Designing a nanobody against an Xre/MbcA/ParS-like antitoxin domain

The target is an antitoxin Xre/MbcA/ParS-like toxin-binding domain-containing protein from Piscinibacter gummiphilus, and the sequence used may be just one domain of it. The site is a helical surface that mixes charged and hydrophobic side chains.

Target sequence: MLAQWSRPIILSKIDDRNERMTMRRRMMREIADLAYQLEADRLKAKRWLAGRQLPDFGHRTIVEVVCEGDGEQVLRQLEKHQRLI

Starting nanobody (VHH): EVQLVESGGGLVEAGGSLRLSCVASGLTFRYYNMAWFRQVPGQEREFVSHISSDGGSTYYADSVKGRFTISRDNAKNAMYLQMNELKPDDTAVYYCAAQAPFDGDVYSESDYDFWGQGTQVTVSS

Predicted structure:
């Protein structure tokens, strides 16, 4: 394990970017896992994850909603309604 | 509706150059990784090149490395493929494809969610 750096603020900005990407990946994973639990038809769930433009989110795709930081709201609506939205 | 529209294909002599463009609409382009695939009739689609959503990472098939350059302009919602030193073996329909910026496989067509209609490239000897 490498000592993480004597480098200044520039590395901190890189770390912040990497941290946000990790959080977005985790959120997308959670949404996908729940979608597959709620929808027995795996192909239908995959199509929903890839291309569904969500009416309650300004017709953004799930990818767009997650990248803009609103993915938790998608997760909460899935948990509330217990079906693909 | 998400649309990816390729252009710039055509007929060119071996050793020549072409520049392909792909313009996206109906999605927030800067969030997506983009790729070029190509297909010869009767064969599977073949990976050509990939560029990450921010342009920071690029990948190339061995058969095109050093001859092809992928780029993108997120302000114009566009991706490009500069093809130099073209060979008859590069003859194919070229497809633009988009993929979520998460843990997808760069090389597998099944991990790309949106596809263009294709543009024909023909390299004559």
């Amino acid at each position: 394990m490498l000592a993480q750096w004597s480098r200044p603020i520039i590395l901190s900005k890189i770390d912040d970017r990497n941290e946000r990407m990790t959080m977005r990946r985790r959120m997308m994973r959670e949404i996908a896992d729940l979608a597959y639990q709620l929808e027995a038809d795996r192909l239908k769930a995959k199509r929903w994850l890839a291309g569904r433009q969500l009416p309650d989110f300004g017709h953004r795709t799930i990818v767009e909603v997650v990248c803009e930081g609103d993915g938790e709201q998608v997760l909460r609506q899935l948990e509330k309604h217990q079906r693909l939205i | 509706e998400v649309q990816l529209v390729e252009s710039g294909g055509g007929l060119v002599e071996a050793g020549g150059s072409l520049r392909l463009s792909c313009v996206a609409s109906g999605l927030t382009f800067r969030y997506y990784n983009m790729a070029w695939f190509r297909q010869v009739p009767g064969q599977e689609r073949e990976f050509v090149s990939h560029i990450s959503s921010d342009g920071g990472s690029t990948y190339y098939a061995d058969s095109v490395k050093g001859r092809f350059t992928i780029s993108r302009d997120n302000a114009k919602n566009a991706m490009y493929l500069q093809m130099n030193e073209l060979k008859p073996d590069d003859t194919a329909v070229y497809y633009c494809a988009a993929q979520a910026p998460f843990d997808g496989d760069v090389y597998s067509e099944s991990d790309y969610d949106f596809w263009g209609q294709g543009t024909q490239v023909t390299v004559s000897s």

Residues are numbered sequentially along each chain, not by an antibody scheme. The structures and binding effects here, however believable, are computed rather than measured. Each variant makes one swap in the incumbent, the best design so far. The first incumbent is the starting nanobody, which has no reliable pose on the target.

1. Q: The binder's D103, in CDR3, has no contacts we can trust yet. Would D103Y be predicted to mature affinity? A: No, predicted affinity stays about flat. Trading an acid for an aromatic ring leaves the pose unresolved, so we learn little about this position. D103 stays.

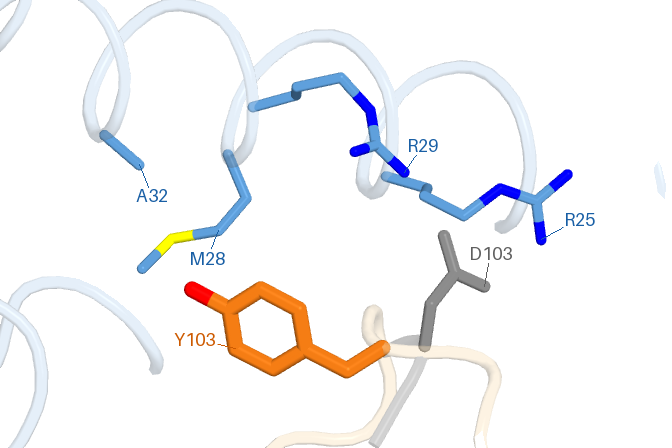
D103Y near target R25, M28, R29 and A32, with the old side chain gray, the new one orange and target residues blue. Here and below, any dashes link polar atoms that lie close in one sampled model; only those that persist from model to model count as bonds in the text.

2. Q: L27, in CDR1, likewise has no assignable partner. Is L27Y a predicted gain-of-affinity swap? A: Yes, predicted affinity improves. The tyrosine only grazes the target's E64, too little contact to explain the gain. This variant becomes the incumbent.

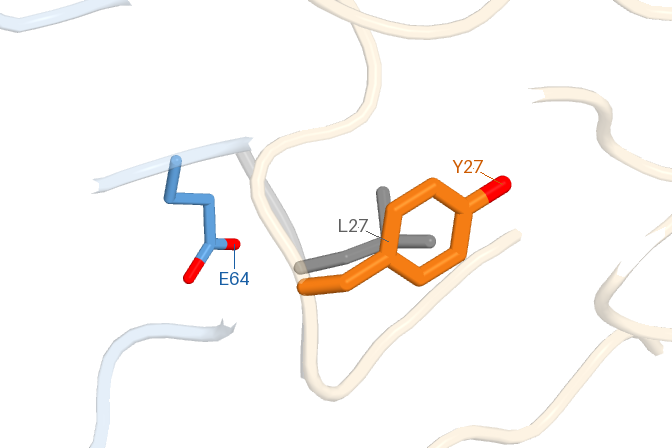
L27Y with target E64.

3. Q: A100, in CDR3, just brushes the target's V63. Before I order A100L, is it expected to hurt binding? A: Yes, predicted binding suffers. The model can no longer place the nanobody reliably, perhaps because this arrangement has no room for a larger side chain. A100 stays.

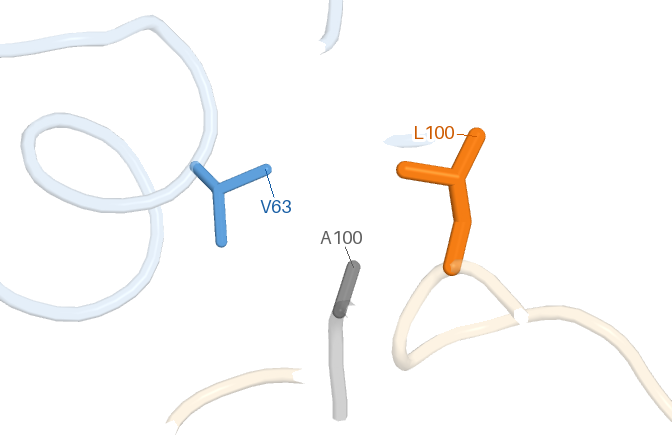
A100L with target V63.

4. Q: D113, in CDR3, rests against the target's A50. How does the D113V variant compare with the incumbent? A: It is predicted to bind more tightly. Valine keeps the A50 contact, the pose shifts, and the binder's F102 gains packing on the target's M21. A nonpolar side chain probably suits alanine's methyl group better than a carboxylate, which is costly to strip of water. The swap is carried forward.

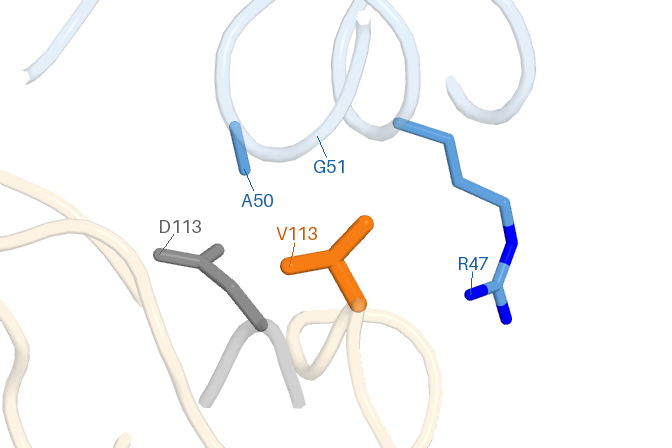
D113V with target R47, A50 and G51.

5. Q: F102, in CDR3, lies against the target's M21, R24, R25, M28 and C67. Would F102D count as affinity-maturing in the model? A: No, it erodes predicted affinity. Aspartate makes only glancing contact with R25, and the pose moves, bringing the binder's P101 onto the target's R24. Two arginines might seem to invite an acid, but their aliphatic stems and the methionines apparently favor a broad hydrophobic ring. F102 stays.

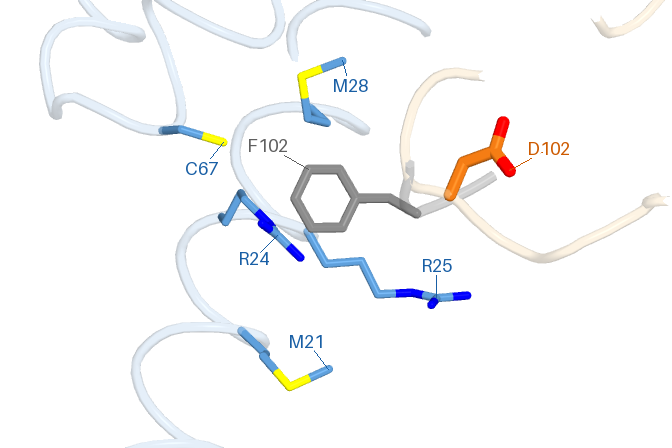
F102D with target M21, R24, R25, M28 and C67.

6. Q: Y32, in CDR1, hydrogen-bonds to the target's T61 and A50 backbone, and packs against its V63. Does Y32T bring a predicted gain in affinity? A: No, predicted affinity falls sharply, and no dependable pose remains. Threonine has a hydroxyl too, but probably lacks the reach and surface to stand in for tyrosine. Y32 stays.

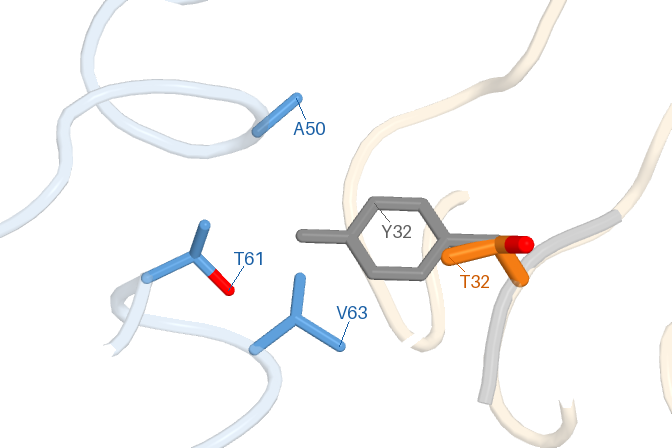
Y32T, with the variant laid onto the earlier design's pose, beside target A50, T61 and V63.

7. Q: The binder's Y27 lightly touches the target's E64. Before Y27I goes on the order sheet, should I expect it to hurt binding? A: No, it is predicted to be essentially neutral. Isoleucine skims the target's T61 and E64, so a ring seems unnecessary here, though the contacts do not say why leucine fared worse than tyrosine. Y27 stays.

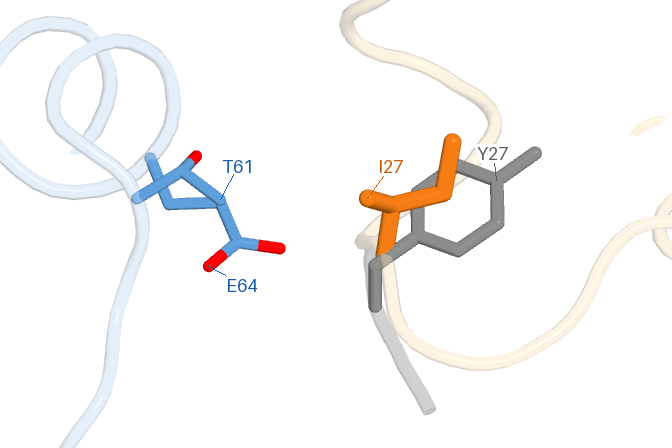
Y27I with target T61 and E64.

8. Q: The binder's A100 now sits against the target's A50. How does A100L compare with this incumbent? A: It is predicted to bind far more tightly. Leucine packs against the target's K46, L49 and A50, and the pose shifts. The binder's V113 gains target K46, while its F114 moves from target G51 to A50. Two hydrogen bonds go, from the binder's T28 backbone to target E64 and from its Y32 to target T61.

Only D113V separates this background from that of variant 3, where the same swap lost. Valine probably permits a pose in which leucine can fill a hydrophobic patch. A100L is carried forward.

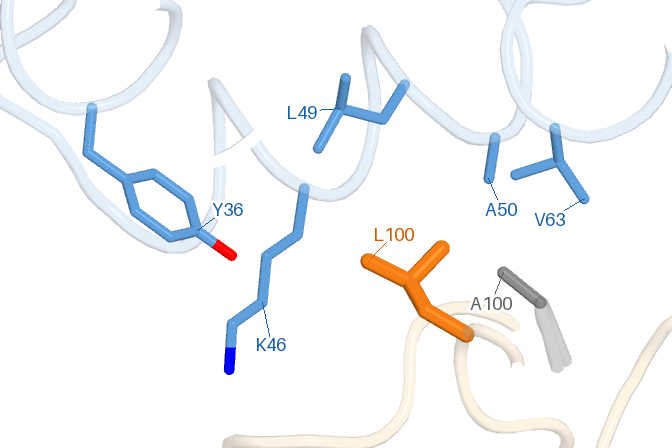
A100L with target Y36, K46, L49, A50 and V63.

9. Q: The binder's L100 covers the target's K46, L49 and A50. Would L100P be predicted to mature affinity? A: No, it badly erodes predicted affinity. Proline packs on the target's V63 instead, in a shifted pose. The binder's G26 and T28 backbones and Y32 gain hydrogen bonds to target Q53, E64 and T61, respectively. But Y32 loses its packing and backbone hydrogen bond with target A50, and the binder's D111 loses a salt bridge to target K46. The new bonds seemingly cannot compensate, and proline may also distort the loop. L100 stays.

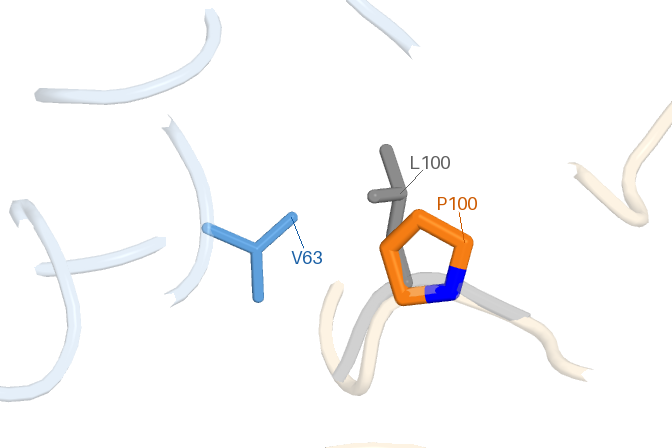
L100P, with the old binder laid onto the new pose, beside target V63.

10. Q: F114, in CDR3, leans on the target's A50. Is F114M a gain-of-affinity swap in the model? A: No, it greatly reduces predicted affinity. Methionine still reaches A50, but the binder's Y32 loses that residue and its L100 loses target K46. The rigid ring may brace its neighbors in a way a flexible chain cannot. F114 stays.

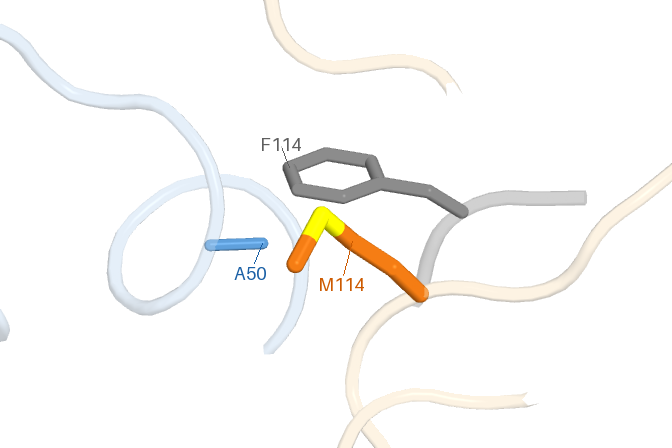
F114M with target A50.

11. Q: G104, in CDR3, has no lasting contact with the target. Before I order G104D, is binding predicted to suffer? A: No, the swap is predicted to help. Aspartate forms a salt bridge with the target's R25. The likely advantage over F102D is that this acid pairs with the arginine while leaving the phenylalanine in place. This variant becomes the incumbent.

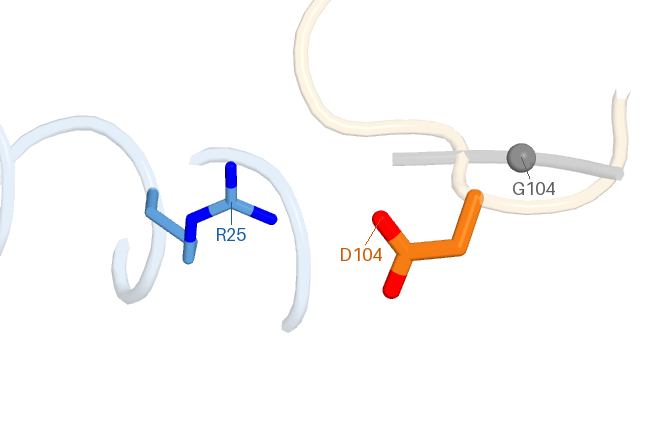
G104D with target R25.

12. Q: The binder's Y32 now packs against the target's A50 and V63. How does the Y32L variant compare with the incumbent? A: It is predicted to bind more weakly. Leucine hardly reaches either residue, and the binder's V113 loses A50. New contacts from the binder's Y27 to target E64, and from its T28 to target T61 and V63, do not make up for this. Together with Y32T, the result suggests that the position needs tyrosine's long, flat shape. Y32 stays.

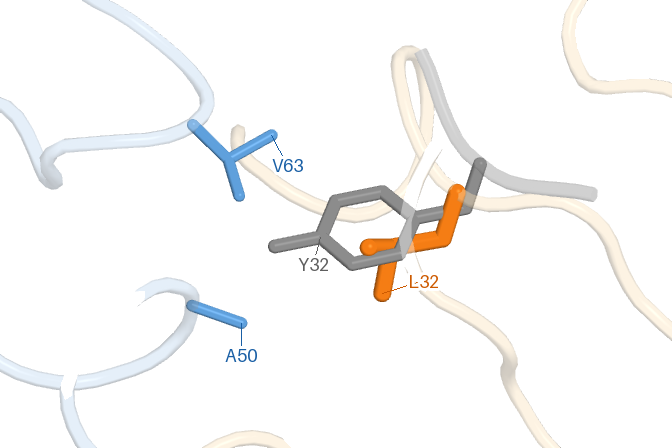
Y32L with target A50 and V63.

13. Q: Y31, in CDR1, lies across the target's E64, C67 and E68, and hydrogen-bonds to E68. Would Y31E be expected to mature affinity? A: No, predicted affinity drops steeply. Glutamate keeps only C67. The binder's P101 and V113 lose target C67 and A50, respectively, and its D104 loses the bridge to target R25. An acid beside two target glutamates is probably repelled, unsettling the wider interface. Y31 stays.

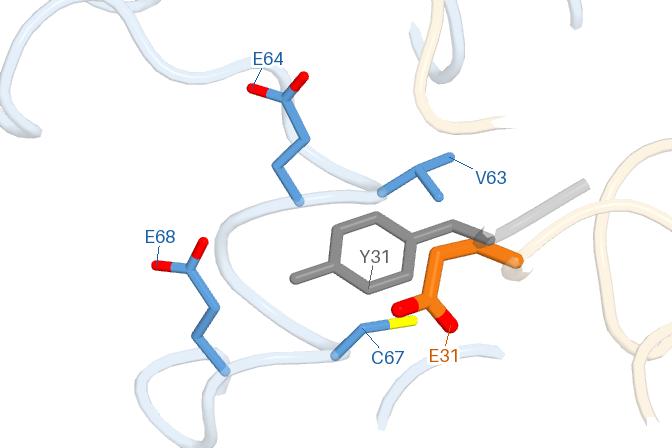
Y31E with target V63, E64, C67 and E68.

14. Q: T28, in CDR1, both packs against and hydrogen-bonds to the target's E64. Is T28H a predicted gain-of-affinity swap? A: No, it reduces predicted affinity. Histidine makes the same two kinds of contact with E64, so the contacts leave the loss unexplained. T28 stays.

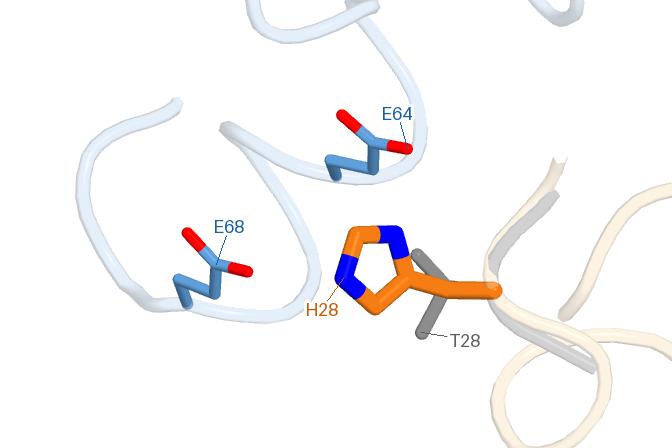
T28H with target E64 and E68.

15. Q: The binder's V113 nestles against the target's K46, R47 and A50. Before I order V113D, restoring the original residue, is it expected to hurt binding? A: Yes, predicted binding suffers badly, and the pose becomes unreliable. Despite the nearby lysine and arginine, this spot appears to need nonpolar packing, consistent with variant 4. V113 stays.

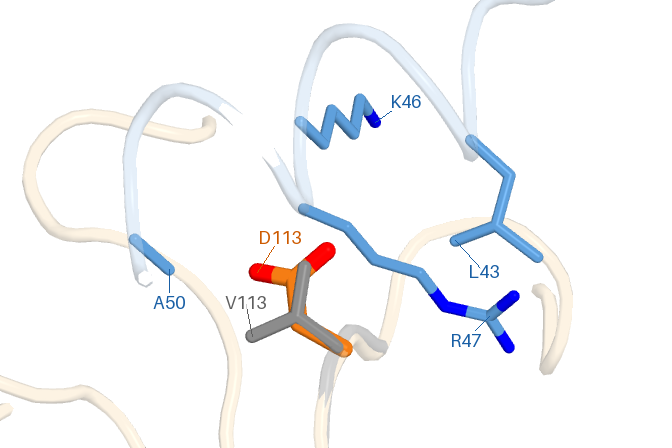
V113D, with the variant laid onto the earlier design's pose, beside target L43, K46, R47 and A50.

16. Q: The binder's F114 still rests on the target's A50. How does the F114H variant compare with the incumbent? A: It is predicted to bind about as well, although histidine only brushes A50. Given methionine's result, a flat ring may matter more here than hydrophobicity. F114 stays.

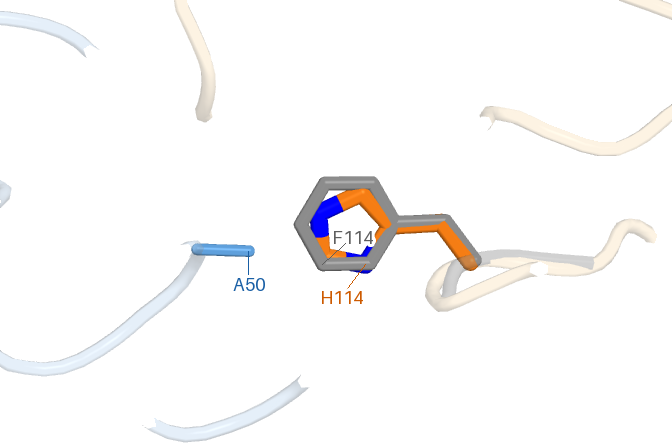
F114H with target A50.

The best design is variant 11, which carries L27Y, A100L, G104D and D113V. It has a confidently modelled interface and is predicted to bind far better than the start.

Final sequence: EVQLVESGGGLVEAGGSLRLSCVASGYTFRYYNMAWFRQVPGQEREFVSHISSDGGSTYYADSVKGRFTISRDNAKNAMYLQMNELKPDDTAVYYCAAQLPFDDDVYSESDYVFWGQGTQVTVSS

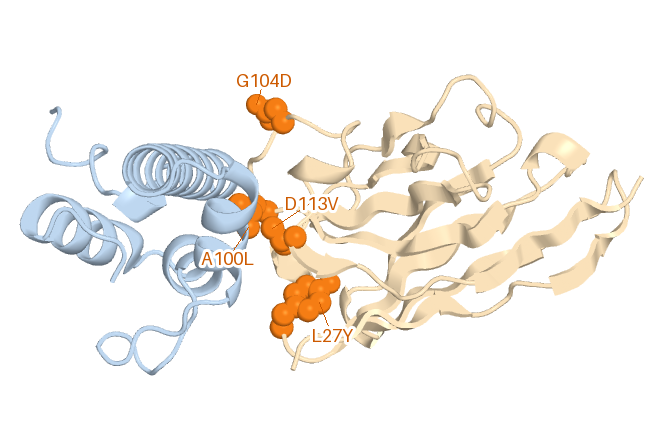
The whole final complex, with the target pale blue, the binder pale orange and the side chains that differ from the start as orange spheres.

So what does this target want? The predictions favor a hydrophobic CDR3 core: leucine at binder position 100 and valine at 113, together covering the target's K46 and A50, supported by a ring at 114. They also favor phenylalanine at 102, against the target's M21, R24, R25 and M28. In CDR1, they favor tyrosine at 31 for the target's E64, C67 and E68, tyrosine at 32 for its A50 and V63, and threonine at 28 for its E64. Position 27 accepts tyrosine or isoleucine.

Around that core, the models favor an acid at binder position 104, paired with the target's R25. The binder's D103 and D111 also bridge to target K46, and its P101 packs on target V63 and C67, though no swap tests these in the final pose. The predictions argue against acids at 31, 102 and 113, smaller side chains at 32, histidine at 28, proline at 100 and methionine at 114. A nearby positive charge is not reason enough to add an acid where a side chain is already packing well.